# Editing a minibinder against a DUF302 protein

The target is a DUF302 domain-containing protein from Limosilactobacillus: MLKEVHLTSPLPTAQQAIEDRLHQRGFKIFAAIDQAAEAQNVGLTLKPTVLLIFGNPKVGTLLMQEDDQVAFELPIKLLLVAEGDHTKALYRDQHDFPNATKLSEAGQQIIANMANLYQSVLADL

The starting design is a 65-residue minibinder: MPLPDAERGERIYERLSEIDPGSAVFREIEEYIEANGGDAVAAFEAAAKDSQYRFIFESLQGLVD

Computed backbone of the complex, before any changes:
């Protein structure tokens, strides 16, 4: 199930803050997919929509070594959608990550902390 | 009460060796501790400044009271 968080910041401002906070926490942004630009490339209009795909490669590799089912869910993602001058952020709550049942307890703690990561990078935006 | 930082790293390592001794995550943590002189406290302190390990070691804080 996806969590929805309503931010007061405009999308470009929110995206920059989120990316800065992710970098400060040692996370790599693997992709920032501008879906509105992709729509424009095929002659269609979409309100500003950006998919951020990010993770820590060492973290991801260790989790995938423990449980191949986890590999489908990694790297983790955050969707930013414009709502006027504000932004809606959507992400999967890692508590609803059922295939992680094959992870070690340390691996489960890592997955649990991803929920805290989302909350911290979205705080007060 | 939370453990002092100096004792927390040793407690976490001891806990992991009891519950997850064969896991990929534990093996990587153990290798990192070995690289820090076999000193779990030193490893946790070093991990706070190491972008590859910070999130891993931060995540383990919940394994102890």
């Amino acid at each position: 199930m996806l969590k929805e968080v309503h931010l007061t910041s405009p999308l470009p401002t929110a995206q920059q803050a989120i990316e800065d906070r992710l970098h400060q926490r040692g996370f790599k942004i693997f992709a920032a997919i501008d879906q509105a630009a992709e729509a424009q490339n095929v002659g269609l209009t979409l309100k500003p929509t950006v998919l951020l795909i990010f993770g820590n490669p060492k973290v991801g590799t260790l989790l995938m070594q423990e449980d191949d089912q986890v590999a489908f869910e990694l790297p983790i993602k955050l969707l930013l959608v414009a709502e006027g001058d504000h932004t809606k952020a959507l992400y999967r709550d890692q508590h609803d990550f059922p295939n992680a049942t094959k992870l070690s307890e340390a691996g489960q703690q890592i997955i649990a902390n991803m929920a805290n990561l989302y909350q911290s990078v979205l705080a007060d935006l | 009460m939370p453990l002092p930082d100096a004792e927390r790293g040793e407690r976490i390592y001891e806990r992991l060796s009891e519950i997850d001794p064969g896991s990929a995550v534990f093996r990587e943590i153990e290798e990192y501790i070995e690289a820090n002189g076999g000193d779990a406290v030193a490893a946790f302190e070093a991990a706070a400044k190491d972008s590859q390990y910070r999130f891993i070691f931060e995540s383990l804080q919940g394994l102890v009271d």

All structures and binding effects described here are computed, not measured.

The binder's helix 4 sets Phe55 against a largely hydrophobic patch that includes target Phe27, Met114 and Leu117, with Ile56 alongside. Binder Glu28 and Tyr53 meet target Lys58, while Val25 in helix 2 rests on target Ala106 and Ile110. From a loop, binder Asp20 hydrogen-bonds to the backbone of target Glu105 and Ala106. Every edit is made to the baseline, the best binder so far, initially this one.

Design 1. Tyr53Glu with Ile56Trp comes out behind in the prediction. No reliable pose emerges, but the old contacts suggest reasons: the loop loses a ring that lay against target Lys58, and tryptophan may crowd the space by target Val59 and Ile110.

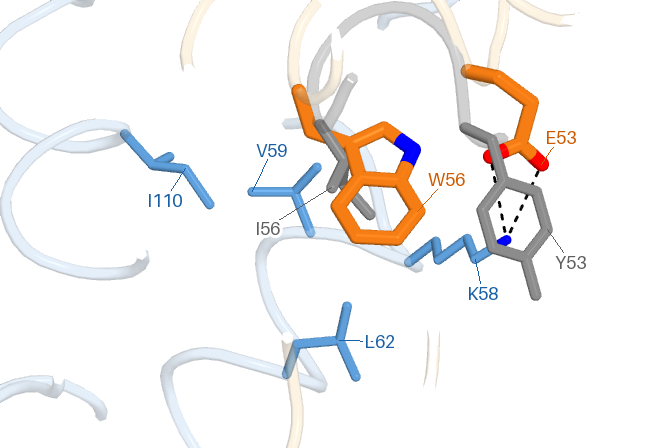
Ile56Trp and Tyr53Glu (old side chains gray, new orange) with target Lys58, Val59 and Ile110 (blue). Here and below, any dashes link polar atoms that lie close in one sampled model; the text counts only contacts that most of the models share.

Design 2. Tyr53Gln and Phe55Trp are predicted to be damaging. Glutamine keeps the hydrogen bond to target Lys58 but not the packing, and tryptophan loses target Ile110 and Met114. Backbone hydrogen bonds elsewhere also disappear, so the larger ring may shift the whole binder.

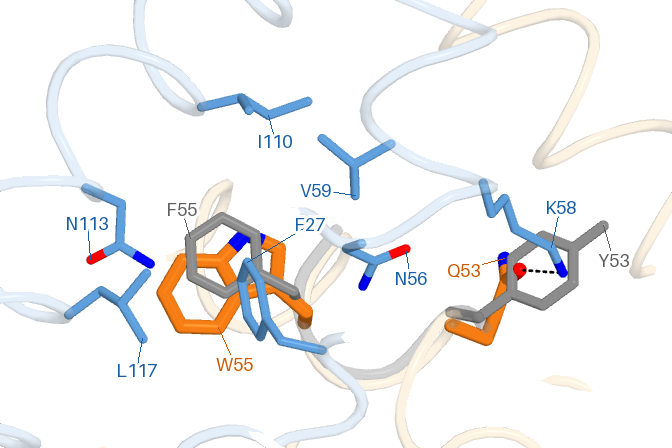
Phe55Trp and Tyr53Gln with target Phe27, Lys58 and Leu117.

Design 3. Ala24Tyr, Val25His and Ile56Trp fall far behind in the prediction, without a dependable pose. All three enlarge side chains that lay against the target, around its Gln65, Ala106 and Ile110, making crowding a plausible cause.

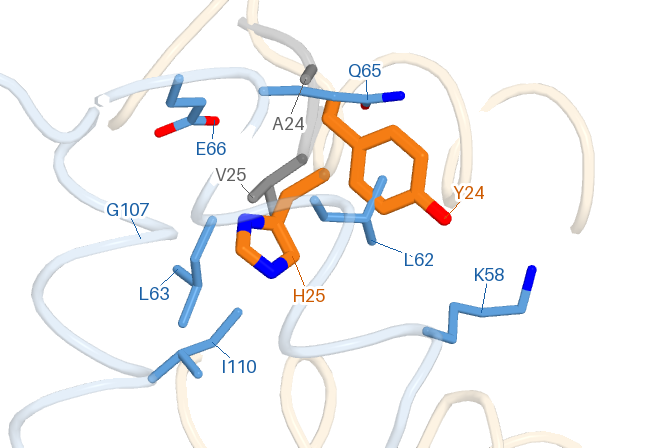
Ala24Tyr and Val25His, laid onto the baseline pose, with target Gln65, Glu66 and Ile110.

Design 4. Val25Gly, Ser51Gln and Tyr53Gly are predicted to be very damaging. The binder's placement becomes uncertain. The glycines remove side chains that covered target Ala106, Ile110 and Lys58, and may also loosen the binder's helix 2 and loop.

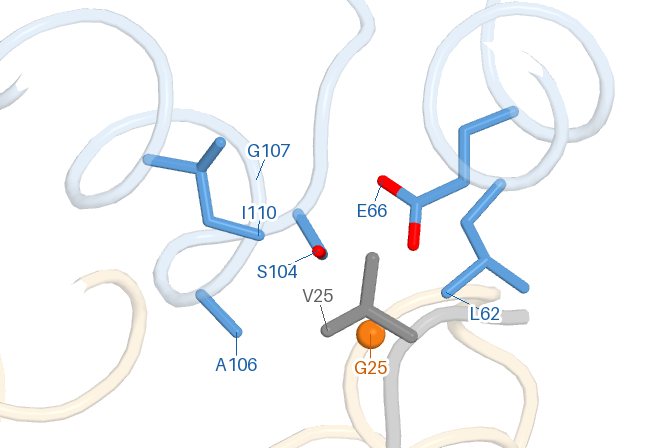
Val25Gly, laid onto the baseline pose, with target Ala106 and Ile110.

Design 5. Gly9Ala, Ala24Pro and Arg54Glu come out ahead in the prediction and form the new baseline. Proline lies against target Gln65 and Glu66 and may stiffen helix 2. Binder Arg54 had bonded to the backbone of target Gln24; now binder Glu54 and Glu58 both form salt bridges with target Arg25, suggesting that negative charge suits this edge. Binder Ala9 makes no steady contact but could stabilize helix 1. Credit cannot be divided among the three.

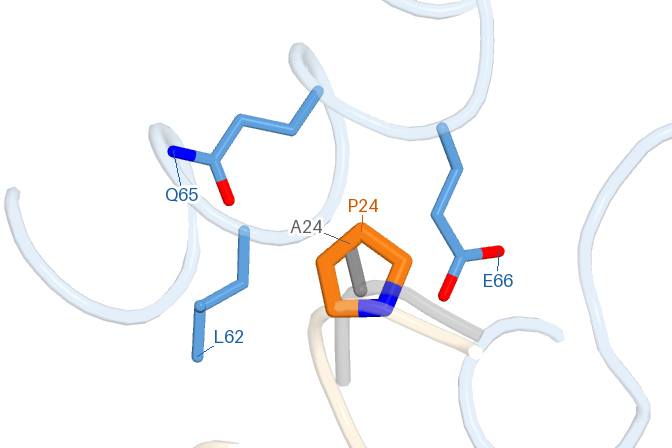
Ala24Pro with target Leu62, Gln65 and Glu66.

Design 6. The prediction puts Asp20Glu, Pro24Ala and Tyr53Phe behind the baseline. Glutamate, just one carbon longer, loses aspartate's hydrogen bonds to the target backbone, which probably demand an exact reach. Alanine also gives up target Glu66, and phenylalanine lacks the hydroxyl that bonded to target Lys58.

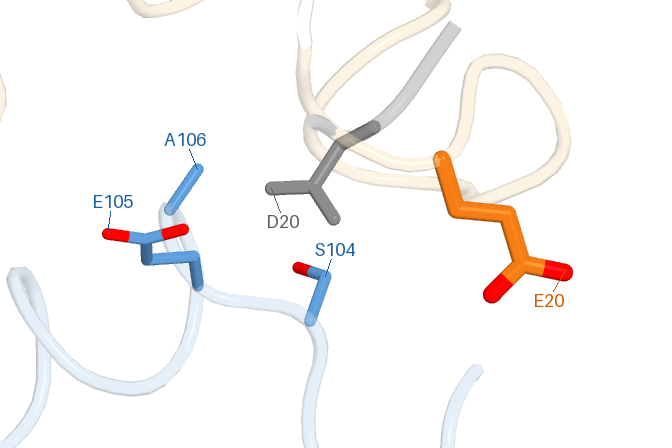
Asp20Glu with target Ser104, Glu105 and Ala106.

Design 7. Val25Ile with Tyr53Phe is predicted to be tolerated, with no gain, so the baseline stays. Isoleucine keeps target Ala106 and trades target Ile110 for Leu62. Phenylalanine still lies along target Lys58, suggesting that the ring matters more than its hydroxyl.

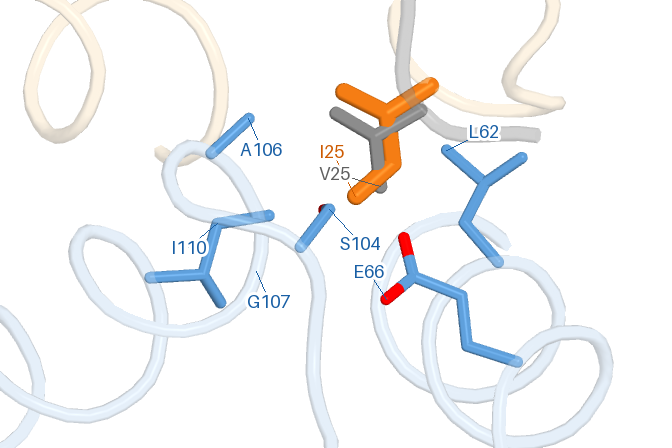
Val25Ile with target Leu62, Ala106 and Ile110.

Design 8. Ile19Thr, Pro24Ala and Glu28Leu come out level in the prediction and are not kept. Threonine adds a hydrogen bond to target Glu105, alanine only grazes the target, and leucine contacts target Lys58 and Leu62 without the salt bridge. Gains and losses may cancel. With Pro24Ala and Tyr53Phe each appearing in a tolerated design, Asp20Glu becomes the likeliest cause of design 6's setback.

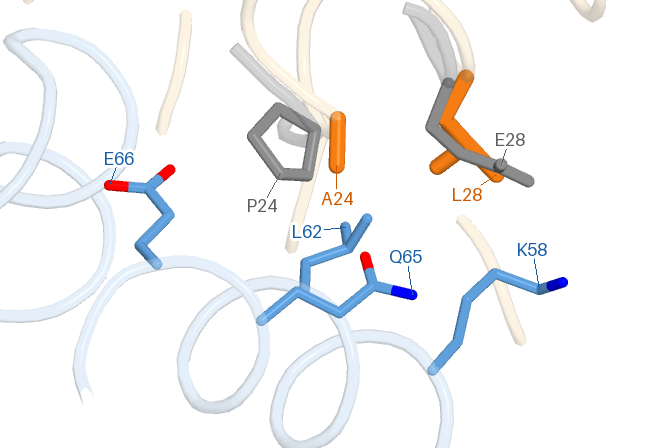
Glu28Leu and Pro24Ala with target Lys58, Leu62 and Gln65.

Design 9. Tyr53Glu, Phe55Gly and Ser59Gln are predicted to do severe damage, and give no trustworthy pose. Glycine presumably leaves the hydrophobic patch uncovered, while the other edits replace hydrogen-bond partners of target Lys58 and Asn113.

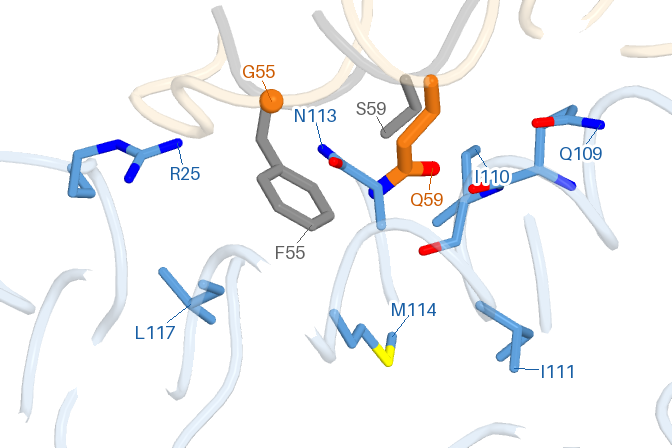
Phe55Gly and Ser59Gln, laid onto the baseline pose, with target Asn113, Met114 and Leu117.

Design 10. Glu28Leu with Ile56Leu ends up behind in the prediction. Binder Leu56 touches target Ile110 instead of Lys58 and Val59, and that lysine also loses its salt bridge and its hydrogen bond with binder Tyr53. Since design 8 tolerates Glu28Leu, the altered branching at position 56 may be responsible.

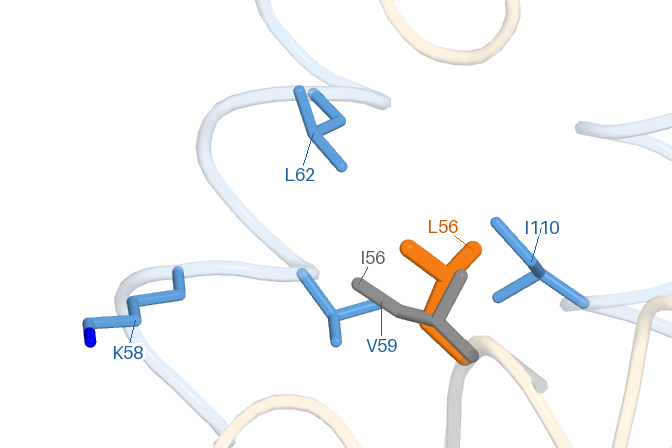
Ile56Leu with target Lys58, Val59 and Ile110.

Design 11. Asp20Glu, Glu28Arg and Phe55Leu land far behind in the prediction. Without a reliable pose, the causes are conjecture: arginine may repel target Lys58, glutamate may miss the backbone bonds, and leucine probably covers less of the hydrophobic patch.

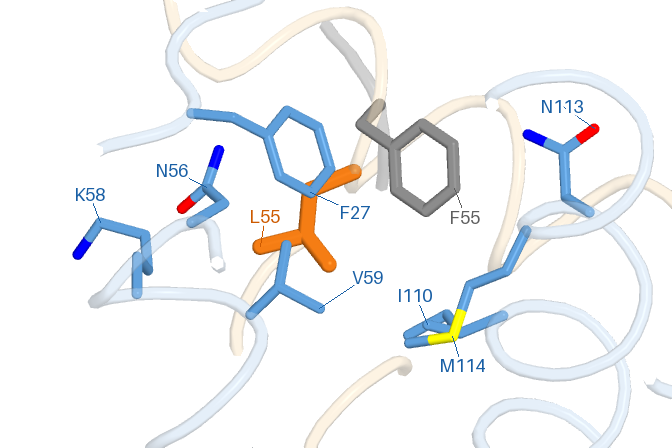
Phe55Leu, laid onto the baseline pose, with target Phe27, Asn113 and Met114.

Design 12. Val25Arg with Phe55Leu is predicted to be highly damaging, leaving the pose unresolved. Arginine brings a long, charged side chain to nonpolar target Ala106 and Ile110, and leucine removes the aromatic partner of target Phe27. Either could be costly.

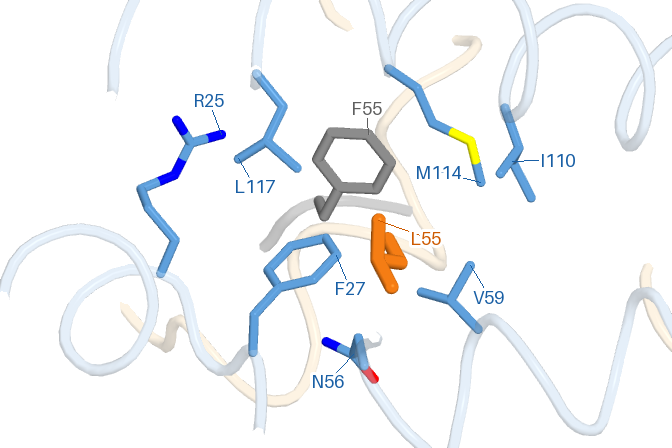
Phe55Leu, laid onto the baseline pose, with target Phe27, Met114 and Leu117.

Design 13. Leu16Phe, Glu58Leu and Leu63Phe come out far behind in the prediction. Both rings add packing around target Ala106, but target Arg25 loses its salt bridges to binder Glu54 and Glu58, as does target Glu105 to binder Arg15. The extra hydrophobic contact apparently cannot make up for these charge pairs.

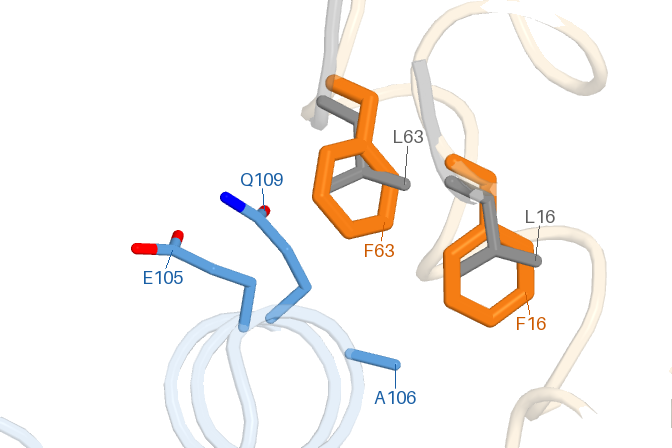
Leu63Phe and Leu16Phe with target Glu105, Ala106 and Gln109.

Design 14. For Phe55Met with Glu58Leu, the predicted damage is large and the pose uncertain. Flexible methionine may fit the hydrophobic patch less well than a flat ring, and leucine cannot reproduce glutamate's polar bonds to target Arg25 and Asn113.

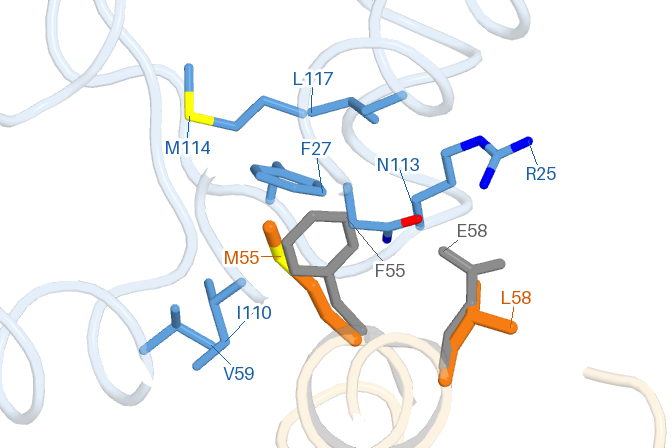
Phe55Met and Glu58Leu with target Arg25, Phe27 and Asn113.

Design 15. Ile19Lys and Ser51Ala are predicted to be advantageous and join the baseline. Lysine rests against target Glu105 as isoleucine did, and their opposite charges may help, although no salt bridge appears. Alanine keeps the loop's bond to target Asn56, which uses the binder's backbone. Elsewhere, binder Leu16 settles onto target Ala106, and binder Val25 regains a backbone bond to target Glu66.

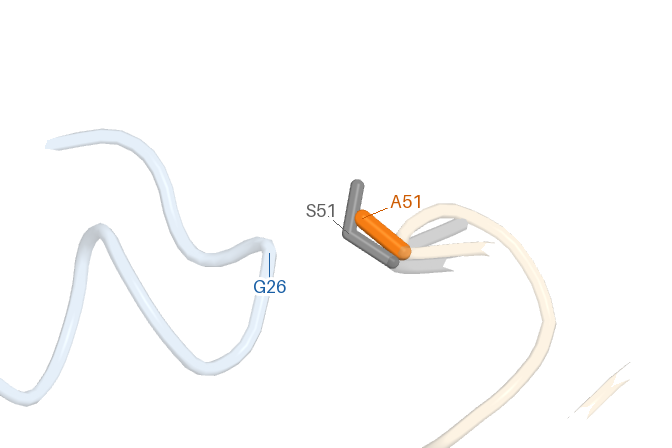
Ser51Ala with target Gly26.

Design 16. Pro2Lys, Val25Ile and Phe26Glu move ahead in the prediction and are carried forward. Isoleucine meets target Leu62, Ala106 and Ile110, as valine does in the baseline, but lacks the backbone bond to target Glu66. Binder positions 2 and 26 have no steady target contact before or after, so the contacts do not explain the gain.

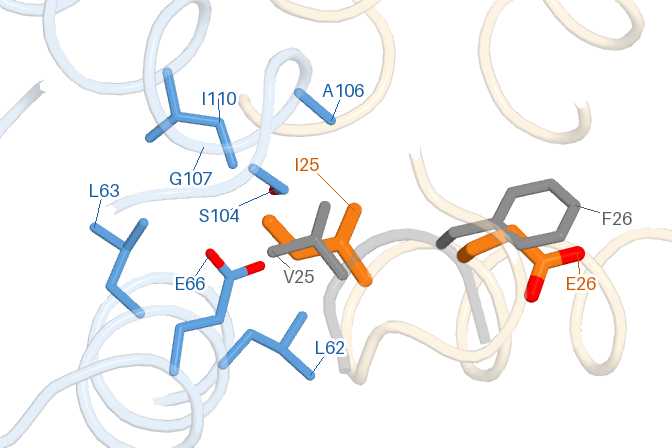
Val25Ile and Phe26Glu with target Leu62, Ala106 and Ile110.

Design 17. Pro24Leu, Gly62Arg and Leu63Arg trail far behind in the prediction, with no dependable placement. Two bulky positive residues may fit poorly beside target Gln109, where leucine packed and glycine only brushed the surface. Helix 2 also loses its proline.

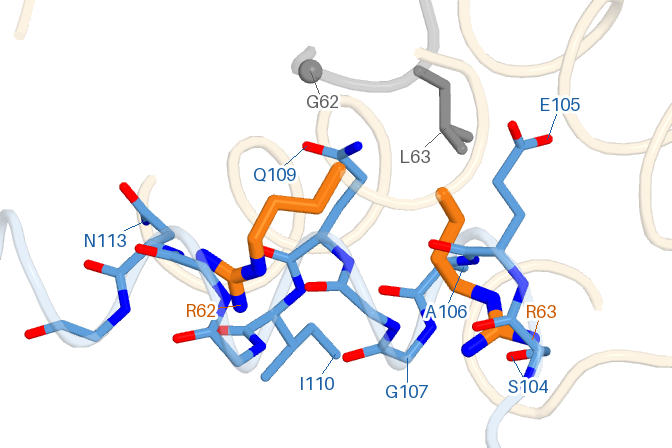
Leu63Arg and Gly62Arg, laid onto the baseline pose, with target Glu105 and Gln109.

Design 18. Asp20Ser, Glu28Ile and Phe55Thr are predicted to be severely damaging. No convincing pose remains, plausibly because three anchors change together: the bonds to the target backbone, the salt bridge with target Lys58 and the ring on the hydrophobic patch.

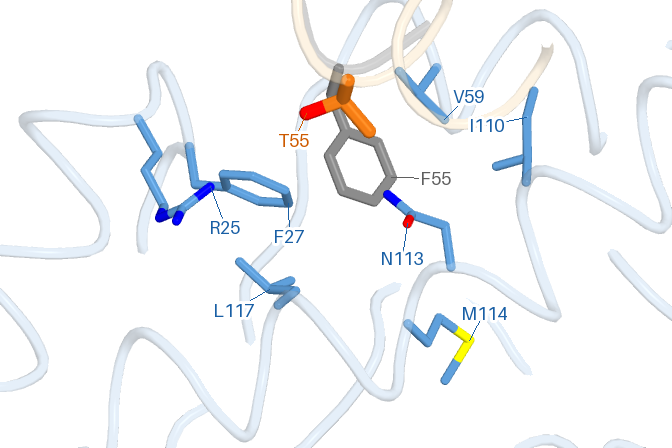
Phe55Thr with target Phe27, Met114 and Leu117.

The best overall is design 16, which has a confidently modelled interface and comes out far ahead of the start in the prediction: MKLPDAERAERIYERLSEKDPGSPIEREIEEYIEANGGDAVAAFEAAAKDAQYEFIFESLQGLVD

It carries Pro2Lys, Gly9Ala, Ile19Lys, Ala24Pro, Val25Ile, Phe26Glu, Ser51Ala and Arg54Glu.

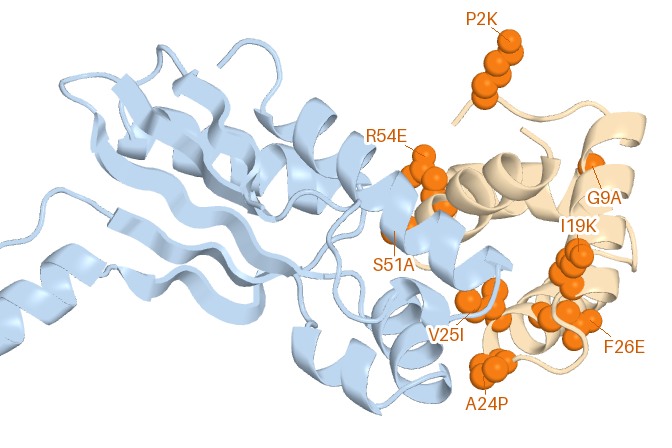
The final complex, target pale blue and binder pale orange, with side chains that differ from the start as orange spheres.

Because edits always come in groups, preferences at single positions are inferences. The predictions favor a closely fitted hydrophobic center: binder Phe55 on target Phe27, Met114 and Leu117, binder Ile56 on target Val59, and valine or isoleucine at binder position 25. Around it, they favor the short Asp20 against the target backbone, an aromatic ring at 53 beside target Lys58, and Glu58 paired with target Arg25. Binder Lys19, Pro24 and Glu54 belong to favored combinations, though the Glu54 salt bridge is absent from the final interface.

The predictions disfavor designs that replace binder Phe55, Ile56, Asp20 or Glu58, put glycine, histidine or arginine at 25, or enlarge Leu63. They favor keeping the shape of the center and matching the target's charges around its rim.